# Fitting a nanobody to a helical patch on an Erwinia secretion protein

An exposed patch of greasy side chains poses a problem of fit. A binder has to cover it closely enough to exclude water, without crowding it or burying a charge that has no partner. The patch here lies on a type III secretion system protein from Erwinia, and the binder is a nanobody of 119 residues. All structures and changes in binding described here come from computation, not experiment.

Target sequence, possibly one domain of the protein: MIRVDSQRAFLAAWLRGEACSWCDPVGHELRFYTQSGPTLQLLPAPFSSFRLREALMRRFLAPGRYEGCYLSATPEGAPLLMLQLTGSEVPQDAIGTLYSLADMA

Starting nanobody: QVQLVESGGGLVQAGGTLKLSCAASGSISSIDAMAWYRQAPGKQRELVASITSDGKINYADSVKGRFTISKDNAENTLYLRMNSLKPEDTAVYYCKALIFRGSGGETYWGQGTQVTVSS

Predicted starting complex, target first:
Amino acid sequence: MIRVDSQRAFLAAWLRGEACSWCDPVGHELRFYTQSGPTLQLLPAPFSSFRLREALMRRFLAPGRYEGCYLSATPEGAPLLMLQLTGSEVPQDAIGTLYSLADMA
Amino acid sequence: QVQLVESGGGLVQAGGTLKLSCAASGSISSIDAMAWYRQAPGKQRELVASITSDGKINYADSVKGRFTISKDNAENTLYLRMNSLKPEDTAVYYCKALIFRGSGGETYWGQGTQVTVSS
Repeated sequence: MIRVDSQRAFLAAWLRGEACSWCDPVGHELRFYTQSGPTLQLLPAPFSSFRLREALMRRFLAPGRYEGCYLSATPEGAPLLMLQLTGSEVPQDAIGTLYSLADMA
Repeated sequence: QVQLVESGGGLVQAGGTLKLSCAASGSISSIDAMAWYRQAPGKQRELVASITSDGKINYADSVKGRFTISKDNAENTLYLRMNSLKPEDTAVYYCKALIFRGSGGETYWGQGTQVTVSS
């Protein structure tokens, strides 16, 4: 997985189908990979305002908006938001979906 | 372990009324949200109405003004009063609950109850 230093480089690697990561200016990390099907991940920054229970409730109350989203954790226990991609998404919209689930857009 | 059991479904004429119940039982300390979903033949399951533990209520546009969701916290029972029923309301109605446990949350589904609206 390559680390890139801009959203543009992240989107370019994504469109080439290359596993990549980018840390936004606030410290939230996006990851894209394809090994078990195309997947977008969001790791909220350490000490961010991310509220797991509120994210779970947002998904519960809006199942159509967050179709394909689920919440998990890293091996270290940090929160992780996931979106399974179908391949027809506009990448910026997929990113926006995860940011909105995390209440960080 | 939590079980949800729906009841109150049946056959009703268009324009009629039904009241659905969903009784929650098992190892319950609190329920953080409950919802009614429905699934018509050949369609995806869709949200009908939801209520959170702090009393926030949401309805699908197709049922606003006709359906009323409510909850009896003492009995852990969710209700759906359905007025002015239409044939397009025909579906299996499912209860869903969200329960926060520790740092996460679990969801539970009921078995469903059939509602059939004849014209």

Residues are numbered sequentially along each chain, not by an antibody convention. The target presents helical Leu52, Leu56, Met57, Phe60 and Leu61, with charged Arg53 and Glu54 among them and Pro63 in the following loop.

In the starting model, the nanobody's Ala33 (CDR1) and Leu98 (CDR3) both rest against target Met57 and Phe60. Its Ala35 and Lys96 also meet Phe60, Thr52 meets Met57, and Phe100 covers Arg53, Leu56 and Met57. Framework Tyr37 touches target Pro63 and hydrogen-bonds to the backbone of Phe60.

Every mutation is in the nanobody. Each mutant is made from, and compared with, the parent sequence, meaning the best design so far.

## 1. Positions 100 and 105

Phe100 to Arg with Gly105 to Val, both in CDR3, is predicted to be strongly deleterious. In the parent, the Phe100 ring covers target Arg53, Leu56 and Met57, while Gly105 only grazes Leu56. The mutant cannot be placed reliably on the target, so its contacts are unknown. Arginine would bring a positive charge close to target Arg53 and remove a flat nonpolar surface, a plausible cause, although valine may also restrict the loop.

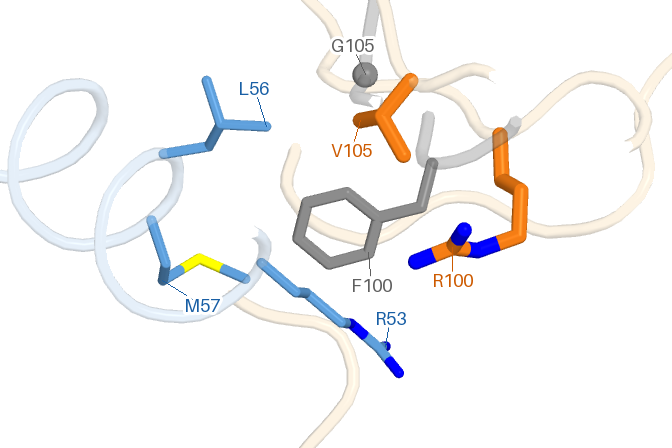
Phe100 to Arg and Gly105 to Val near target Arg53, Leu56 and Met57, with old side chains gray, new ones orange and target residues blue. The close-ups each come from a single predicted structure, whose polar contacts are dashed; a bond that most other predictions lack is treated as absent in the text.

## 2. Positions 52, 53, 104 and 106

This mutant combines Thr52 to Leu, Ser53 to Arg, Gly104 to Arg and Glu106 to Leu, and the predicted effect is deleterious. Of the original residues, only Thr52 in CDR2 has a substantial contact, with target Met57. Gly104 brushes target Leu52 and Leu56, and the other two have no consistent partner. No dependable binding arrangement emerges. Leucine may be too bulky at 52, but the mutant also becomes considerably more positive, and these effects cannot be separated.

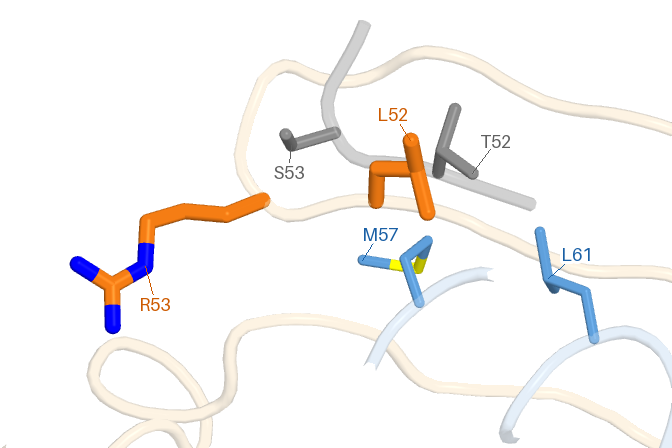
Thr52 to Leu and Ser53 to Arg, shown with target Met57 and Leu61.

## 3. Positions 97 and 100

Ala97 to Ser together with Phe100 to Tyr is also predicted to be deleterious. Ala97 hardly reaches target Phe60, whereas Phe100 sits on Arg53, Leu56 and Met57, and the mutant's position on the target is uncertain. Each mutation adds just a hydroxyl group. A hydroxyl is costly to bury without a hydrogen-bond partner, which might matter at 100, though the serine could instead disturb the base of CDR3.

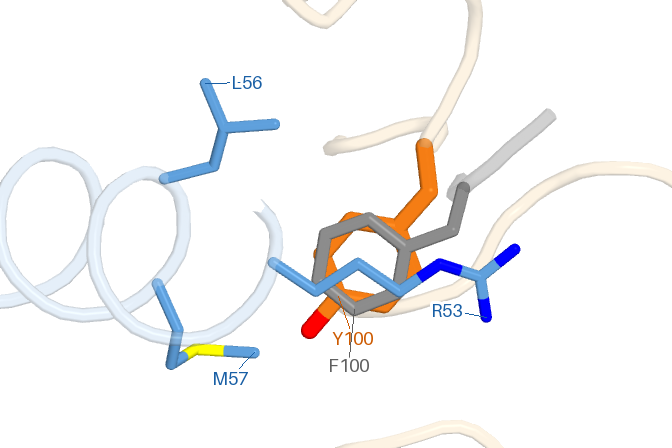
Phe100 to Tyr beside target Arg53, Leu56 and Met57.

## 4. Positions 34, 102, 103 and 104

The prediction for Met34 to Phe, Gly102 to Trp, Ser103 to Leu and Gly104 to Ser is deleterious. All four original residues are peripheral: Met34 skims target Phe60, Gly102 skims Arg53, and Ser103 and Gly104 lie near Leu52. Those faint contacts do not explain the result, and the mutant has no trustworthy pose. Glycine permits backbone turns that other residues resist, so replacing two may reshape CDR3. Position 34 also usually faces a nanobody's core.

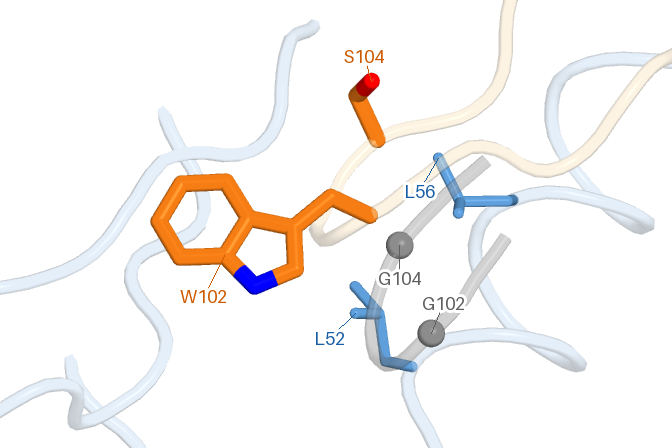
Gly104 to Ser and Gly102 to Trp, with target Leu52 and Leu56.

## 5. Positions 34, 96, 98 and 104

Met34 to Gly, Lys96 to Asn, Leu98 to Trp and Gly104 to Met are together predicted to be highly deleterious. The parent's Lys96 and Leu98 both lie against target Phe60, and Leu98 also reaches Met57; the other two positions are marginal. The mutant finds no convincing placement. Asparagine lacks lysine's long hydrocarbon stem, tryptophan needs much more room than leucine, and glycine at 34 may hollow out the core. Any of these could contribute.

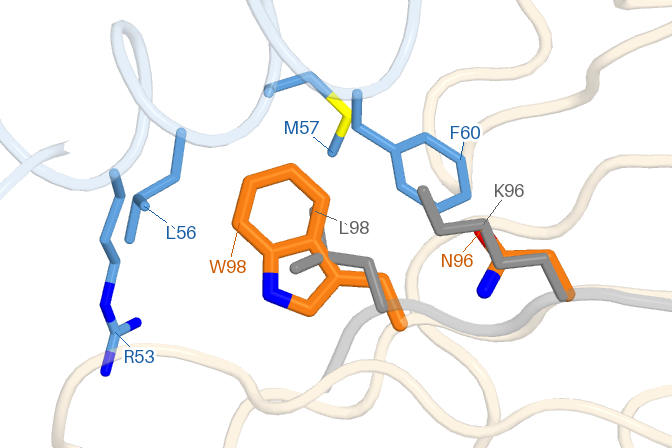
Leu98 to Trp and Lys96 to Asn, overlaid on the parent's pose with target Arg53, Leu56, Met57 and Phe60.

## 6. Positions 33, 50, 100 and 107

A large deleterious effect is predicted for Ala33 to Ile, Ser50 to Arg, Phe100 to Val and Thr107 to Ile. Ala33 and Phe100 both contact target Met57 in the parent, while Ser50 and Thr107 merely approach Leu61 and Phe60, respectively. The mutant's binding mode is unresolved. Isoleucine may crowd a space suited to a methyl group, and valine probably cannot span the surface that phenylalanine covers. Hydrophobic residues are not interchangeable when shape matters.

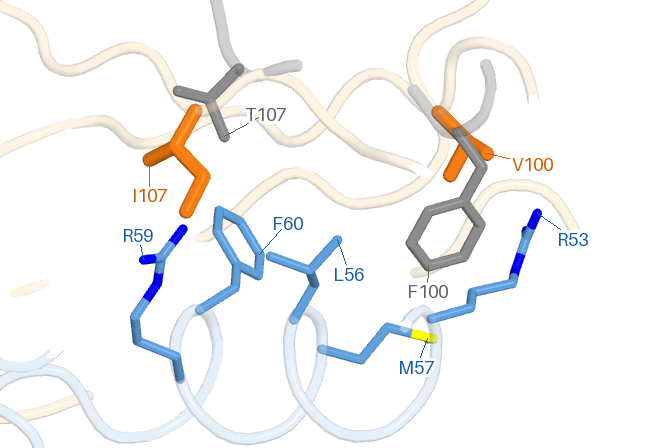
Phe100 to Val and Thr107 to Ile, with target Arg53, Leu56, Met57, Arg59 and Phe60.

## 7. Positions 50 and 98

Pairing Ser50 to Arg with Leu98 to Lys is predicted to be severely deleterious. Leu98 nestles against target Met57 and Phe60, and Ser50 sits at the edge of Leu61. With both replaced, no reliable complex is obtained. Each mutation puts a positive charge beside nonpolar target residues, where shedding water would probably go uncompensated.

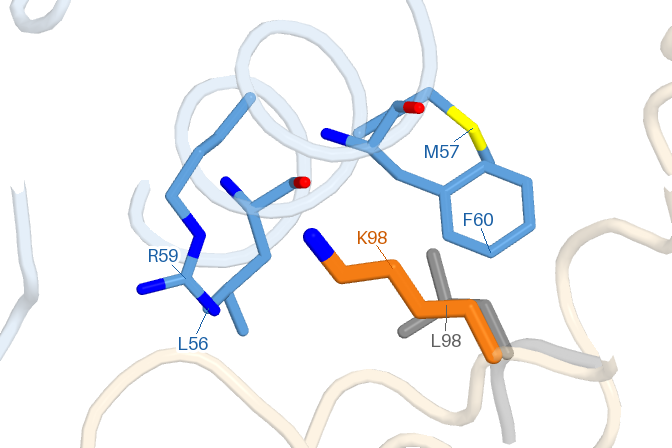
Leu98 to Lys, overlaid on the parent's pose with target Leu56, Met57, Arg59 and Phe60.

## 8. Positions 98 and 103

Leu98 to Asn with Ser103 to Gly is predicted to be strongly deleterious too. Ser103 has only a glancing contact with target Leu52, so the loss of Leu98 from Met57 and Phe60 is the likelier cause, though the mutant cannot be positioned well enough to check. Asparagine is close to leucine in size, but its amide needs hydrogen bonds that these target side chains are poorly equipped to supply.

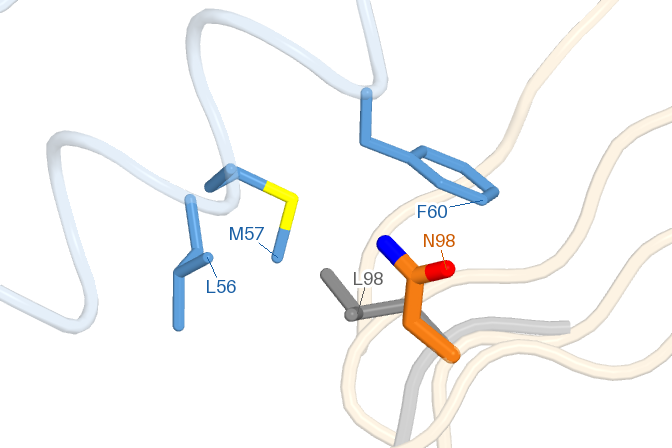
Leu98 to Asn, overlaid on the parent's pose with target Leu56, Met57 and Phe60.

## 9. Positions 50, 52, 98 and 103

With Ser50 to Asn, Thr52 to Asn, Leu98 to Phe and Ser103 to Val, the predicted change is again highly deleterious. The firm parent contacts at stake are Thr52 with target Met57 and Leu98 with Met57 and Phe60. No clear pose replaces them. Phenylalanine keeps position 98 nonpolar but is larger and flatter, so shape may count there as well as polarity. The two new amides in CDR2 could equally be responsible.

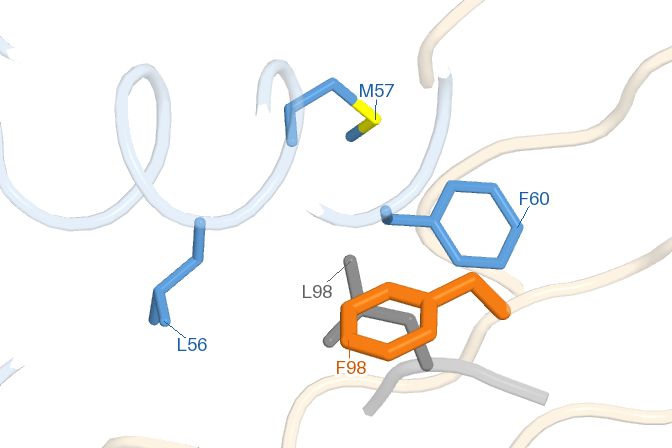
Leu98 to Phe beside target Leu56, Met57 and Phe60.

## 10. Positions 33, 100, 103 and 105

Ala33 to Gly, Phe100 to Asp, Ser103 to Thr and Gly105 to Leu give a mutant predicted to be strongly deleterious. It gives up the Ala33 methyl against target Met57 and Phe60 and the Phe100 ring against Arg53, Leu56 and Met57, and its placement is uncertain. Aspartate might seem a natural partner for target Arg53, but it would leave the neighboring nonpolar surface poorly covered.

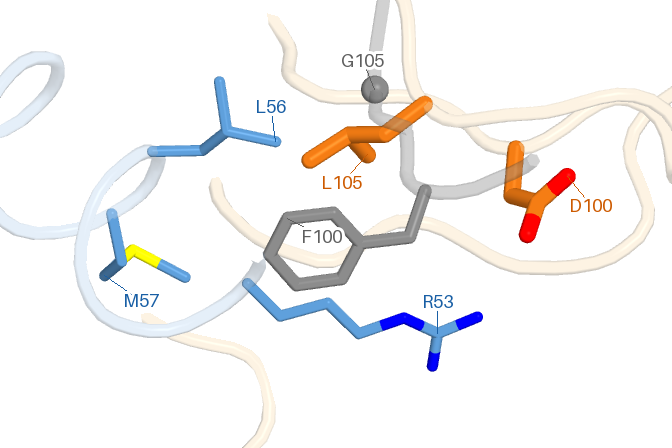
Phe100 to Asp and Gly105 to Leu, overlaid on the parent's pose with target Arg53, Leu56 and Met57.

## 11. Positions 33, 96, 98 and 104

The combination of Ala33 to Gly, Lys96 to Gly, Leu98 to Arg and Gly104 to Ser is predicted to be severely deleterious. Ala33, Lys96 and Leu98 all help enclose target Phe60, and without them no credible arrangement is found. The glycines presumably strip away part of that enclosure, while arginine adds a charge to what remains.

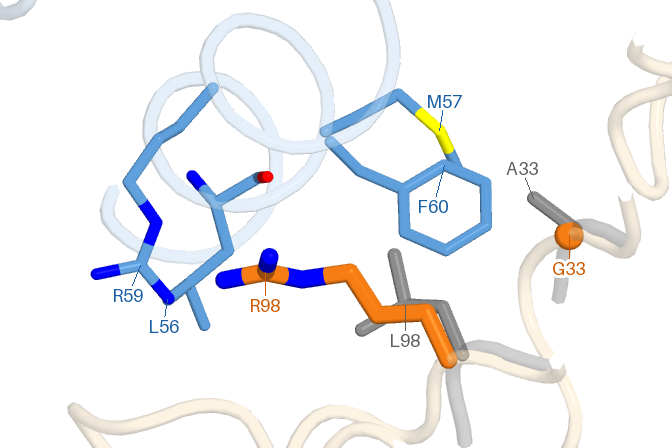
Leu98 to Arg and Ala33 to Gly, overlaid on the parent's pose with target Leu56, Met57, Arg59 and Phe60.

## 12. Positions 50 and 96

Ser50 to Thr with Lys96 to Arg is predicted to be beneficial. Where Ser50 only grazed target Leu61, Thr50 makes a full contact, plausibly through its added methyl group. Arg96 lies against target Phe60 as lysine did. Nanobody Thr52 now meets Leu61 as well, while Tyr37 loses its hydrogen bond to the Phe60 backbone. Better coverage of Leu61 may outweigh that loss, although neither mutation is tested alone. This mutant becomes the parent sequence.

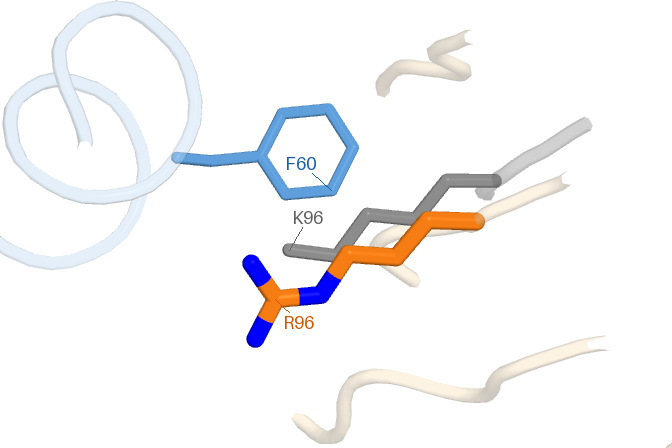
Lys96 to Arg beside target Phe60.

## 13. Positions 52, 98, 102 and 107

Thr52 to Ile, Leu98 to Phe, Gly102 to Tyr and Thr107 to Asp are predicted to be strongly deleterious as a set. In the new parent, Thr52 contacts target Leu61, Leu98 contacts Met57 and Phe60, Gly102 makes a backbone hydrogen bond to Arg53, and Thr107 rests on Phe60. The mutant has no dependable pose. Three positions gain bulk and the fourth places a charge by an aromatic ring, so several causes are possible.

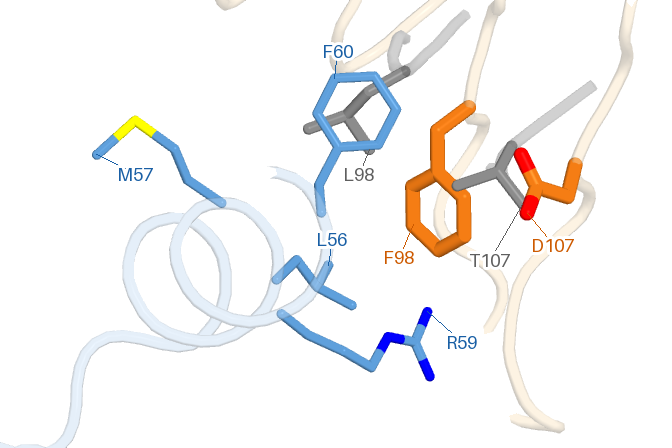
Leu98 to Phe and Thr107 to Asp, with target Leu56, Met57, Arg59 and Phe60.

## 14. Positions 52 and 56

Thr52 to Ser with Lys56 to Arg, both in CDR2, is predicted to be roughly neutral. Ser52 touches target Met57 as well as Leu61, and Arg56 reaches Leu61 where lysine had no consistent partner. The added contacts bring no clear predicted gain, a reminder that a fuller-looking interface need not be a better one. The parent sequence stays as it is.

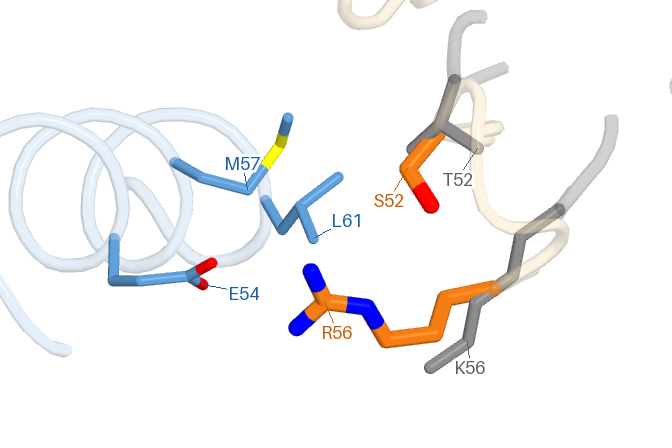
Thr52 to Ser and Lys56 to Arg, with target Glu54, Met57 and Leu61.

## 15. Positions 52, 56, 96 and 105

Thr52 to Ser and Lys56 to Arg, now joined by Arg96 to Lys and Gly105 to Ala, are predicted to be beneficial. Ser52 again meets target Met57 and Leu61. Arg56 lies along Leu61 and this time also forms a salt bridge with target Glu54. Lys96 keeps the Phe60 contact, and Ala105, like glycine, just brushes Leu56.

The difference from mutant 14 lies at positions 96 and 105, yet their own contacts do not explain it. One or both may subtly adjust how the nanobody sits, letting the salt bridge form. All four mutations pass into the parent sequence.

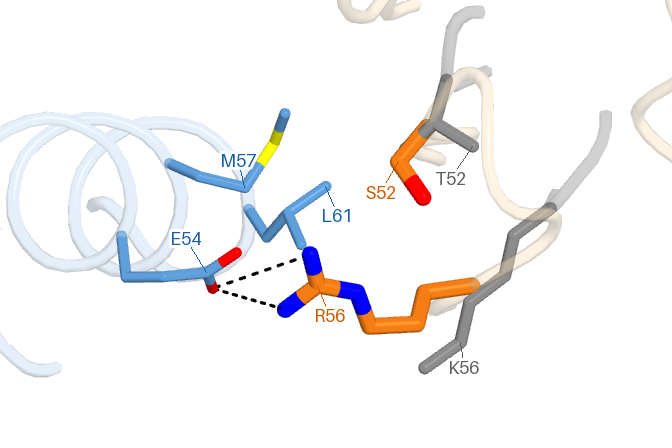
Thr52 to Ser and Lys56 to Arg in this mutant, with target Glu54, Met57 and Leu61.

## 16. Positions 33 and 96

For Ala33 to Gly with Lys96 to Tyr, the prediction is strongly deleterious. Gly33 loses target Met57 and only skims Phe60, while Tyr96 stays against Phe60. The wider interface shifts: nanobody Thr50 moves from Leu61 to Phe60, Leu98 leaves Met57, and Gly102 loses its hydrogen bond to Arg53. Nanobody Asp32 gains a salt bridge with target Arg53, and Asn58 a hydrogen bond to the Leu61 backbone. These polar gains apparently cannot repay the lost nonpolar fit. The parent sequence is retained.

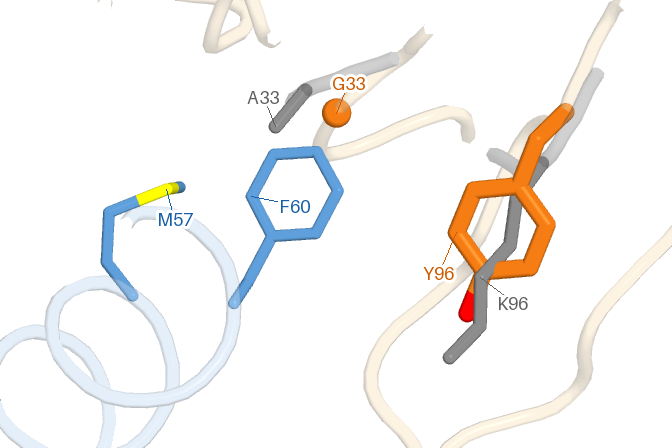
Ala33 to Gly and Lys96 to Tyr, with target Met57 and Phe60.

## The resulting design

The best design is mutant 15, which carries Ser50 to Thr, Thr52 to Ser, Lys56 to Arg and Gly105 to Ala, with Lys96 restored. It is predicted to be a large improvement on the start, and its interface is modelled with moderate confidence.

Final nanobody: QVQLVESGGGLVQAGGTLKLSCAASGSISSIDAMAWYRQAPGKQRELVATISSDGRINYADSVKGRFTISKDNAENTLYLRMNSLKPEDTAVYYCKALIFRGSGAETYWGQGTQVTVSS

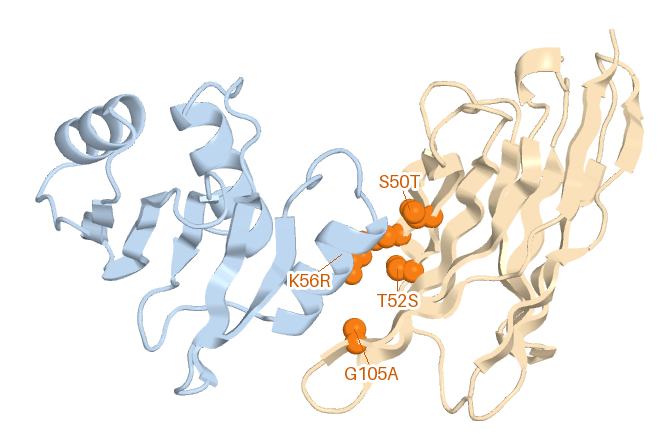
The whole final complex, with the target pale blue, the nanobody pale orange and side chains that differ from the start as orange spheres.

## What this target wants

The predictions favor a close nonpolar fit around target Met57 and Phe60, built from small alanines at nanobody positions 33 and 35, leucine at 98 and a long-stemmed lysine or arginine at 96. They favor phenylalanine at 100 to cover target Arg53, Leu56 and Met57, and retain Gly102, whose backbone bonds to Arg53.

Around target Leu61, they favor compact Thr50 and Ser52, with Arg56 lying along the leucine and reaching Glu54. Framework Leu47 covers target Pro63.

The changes to avoid are charge, polarity or extra bulk at 98, replacement of Phe100 or Ala33, and large side chains at 50 and 52. Because mutations always come in groups, these preferences are inferred from patterns. Together they favor preserving the hydrophobic center and making modest changes around its rim.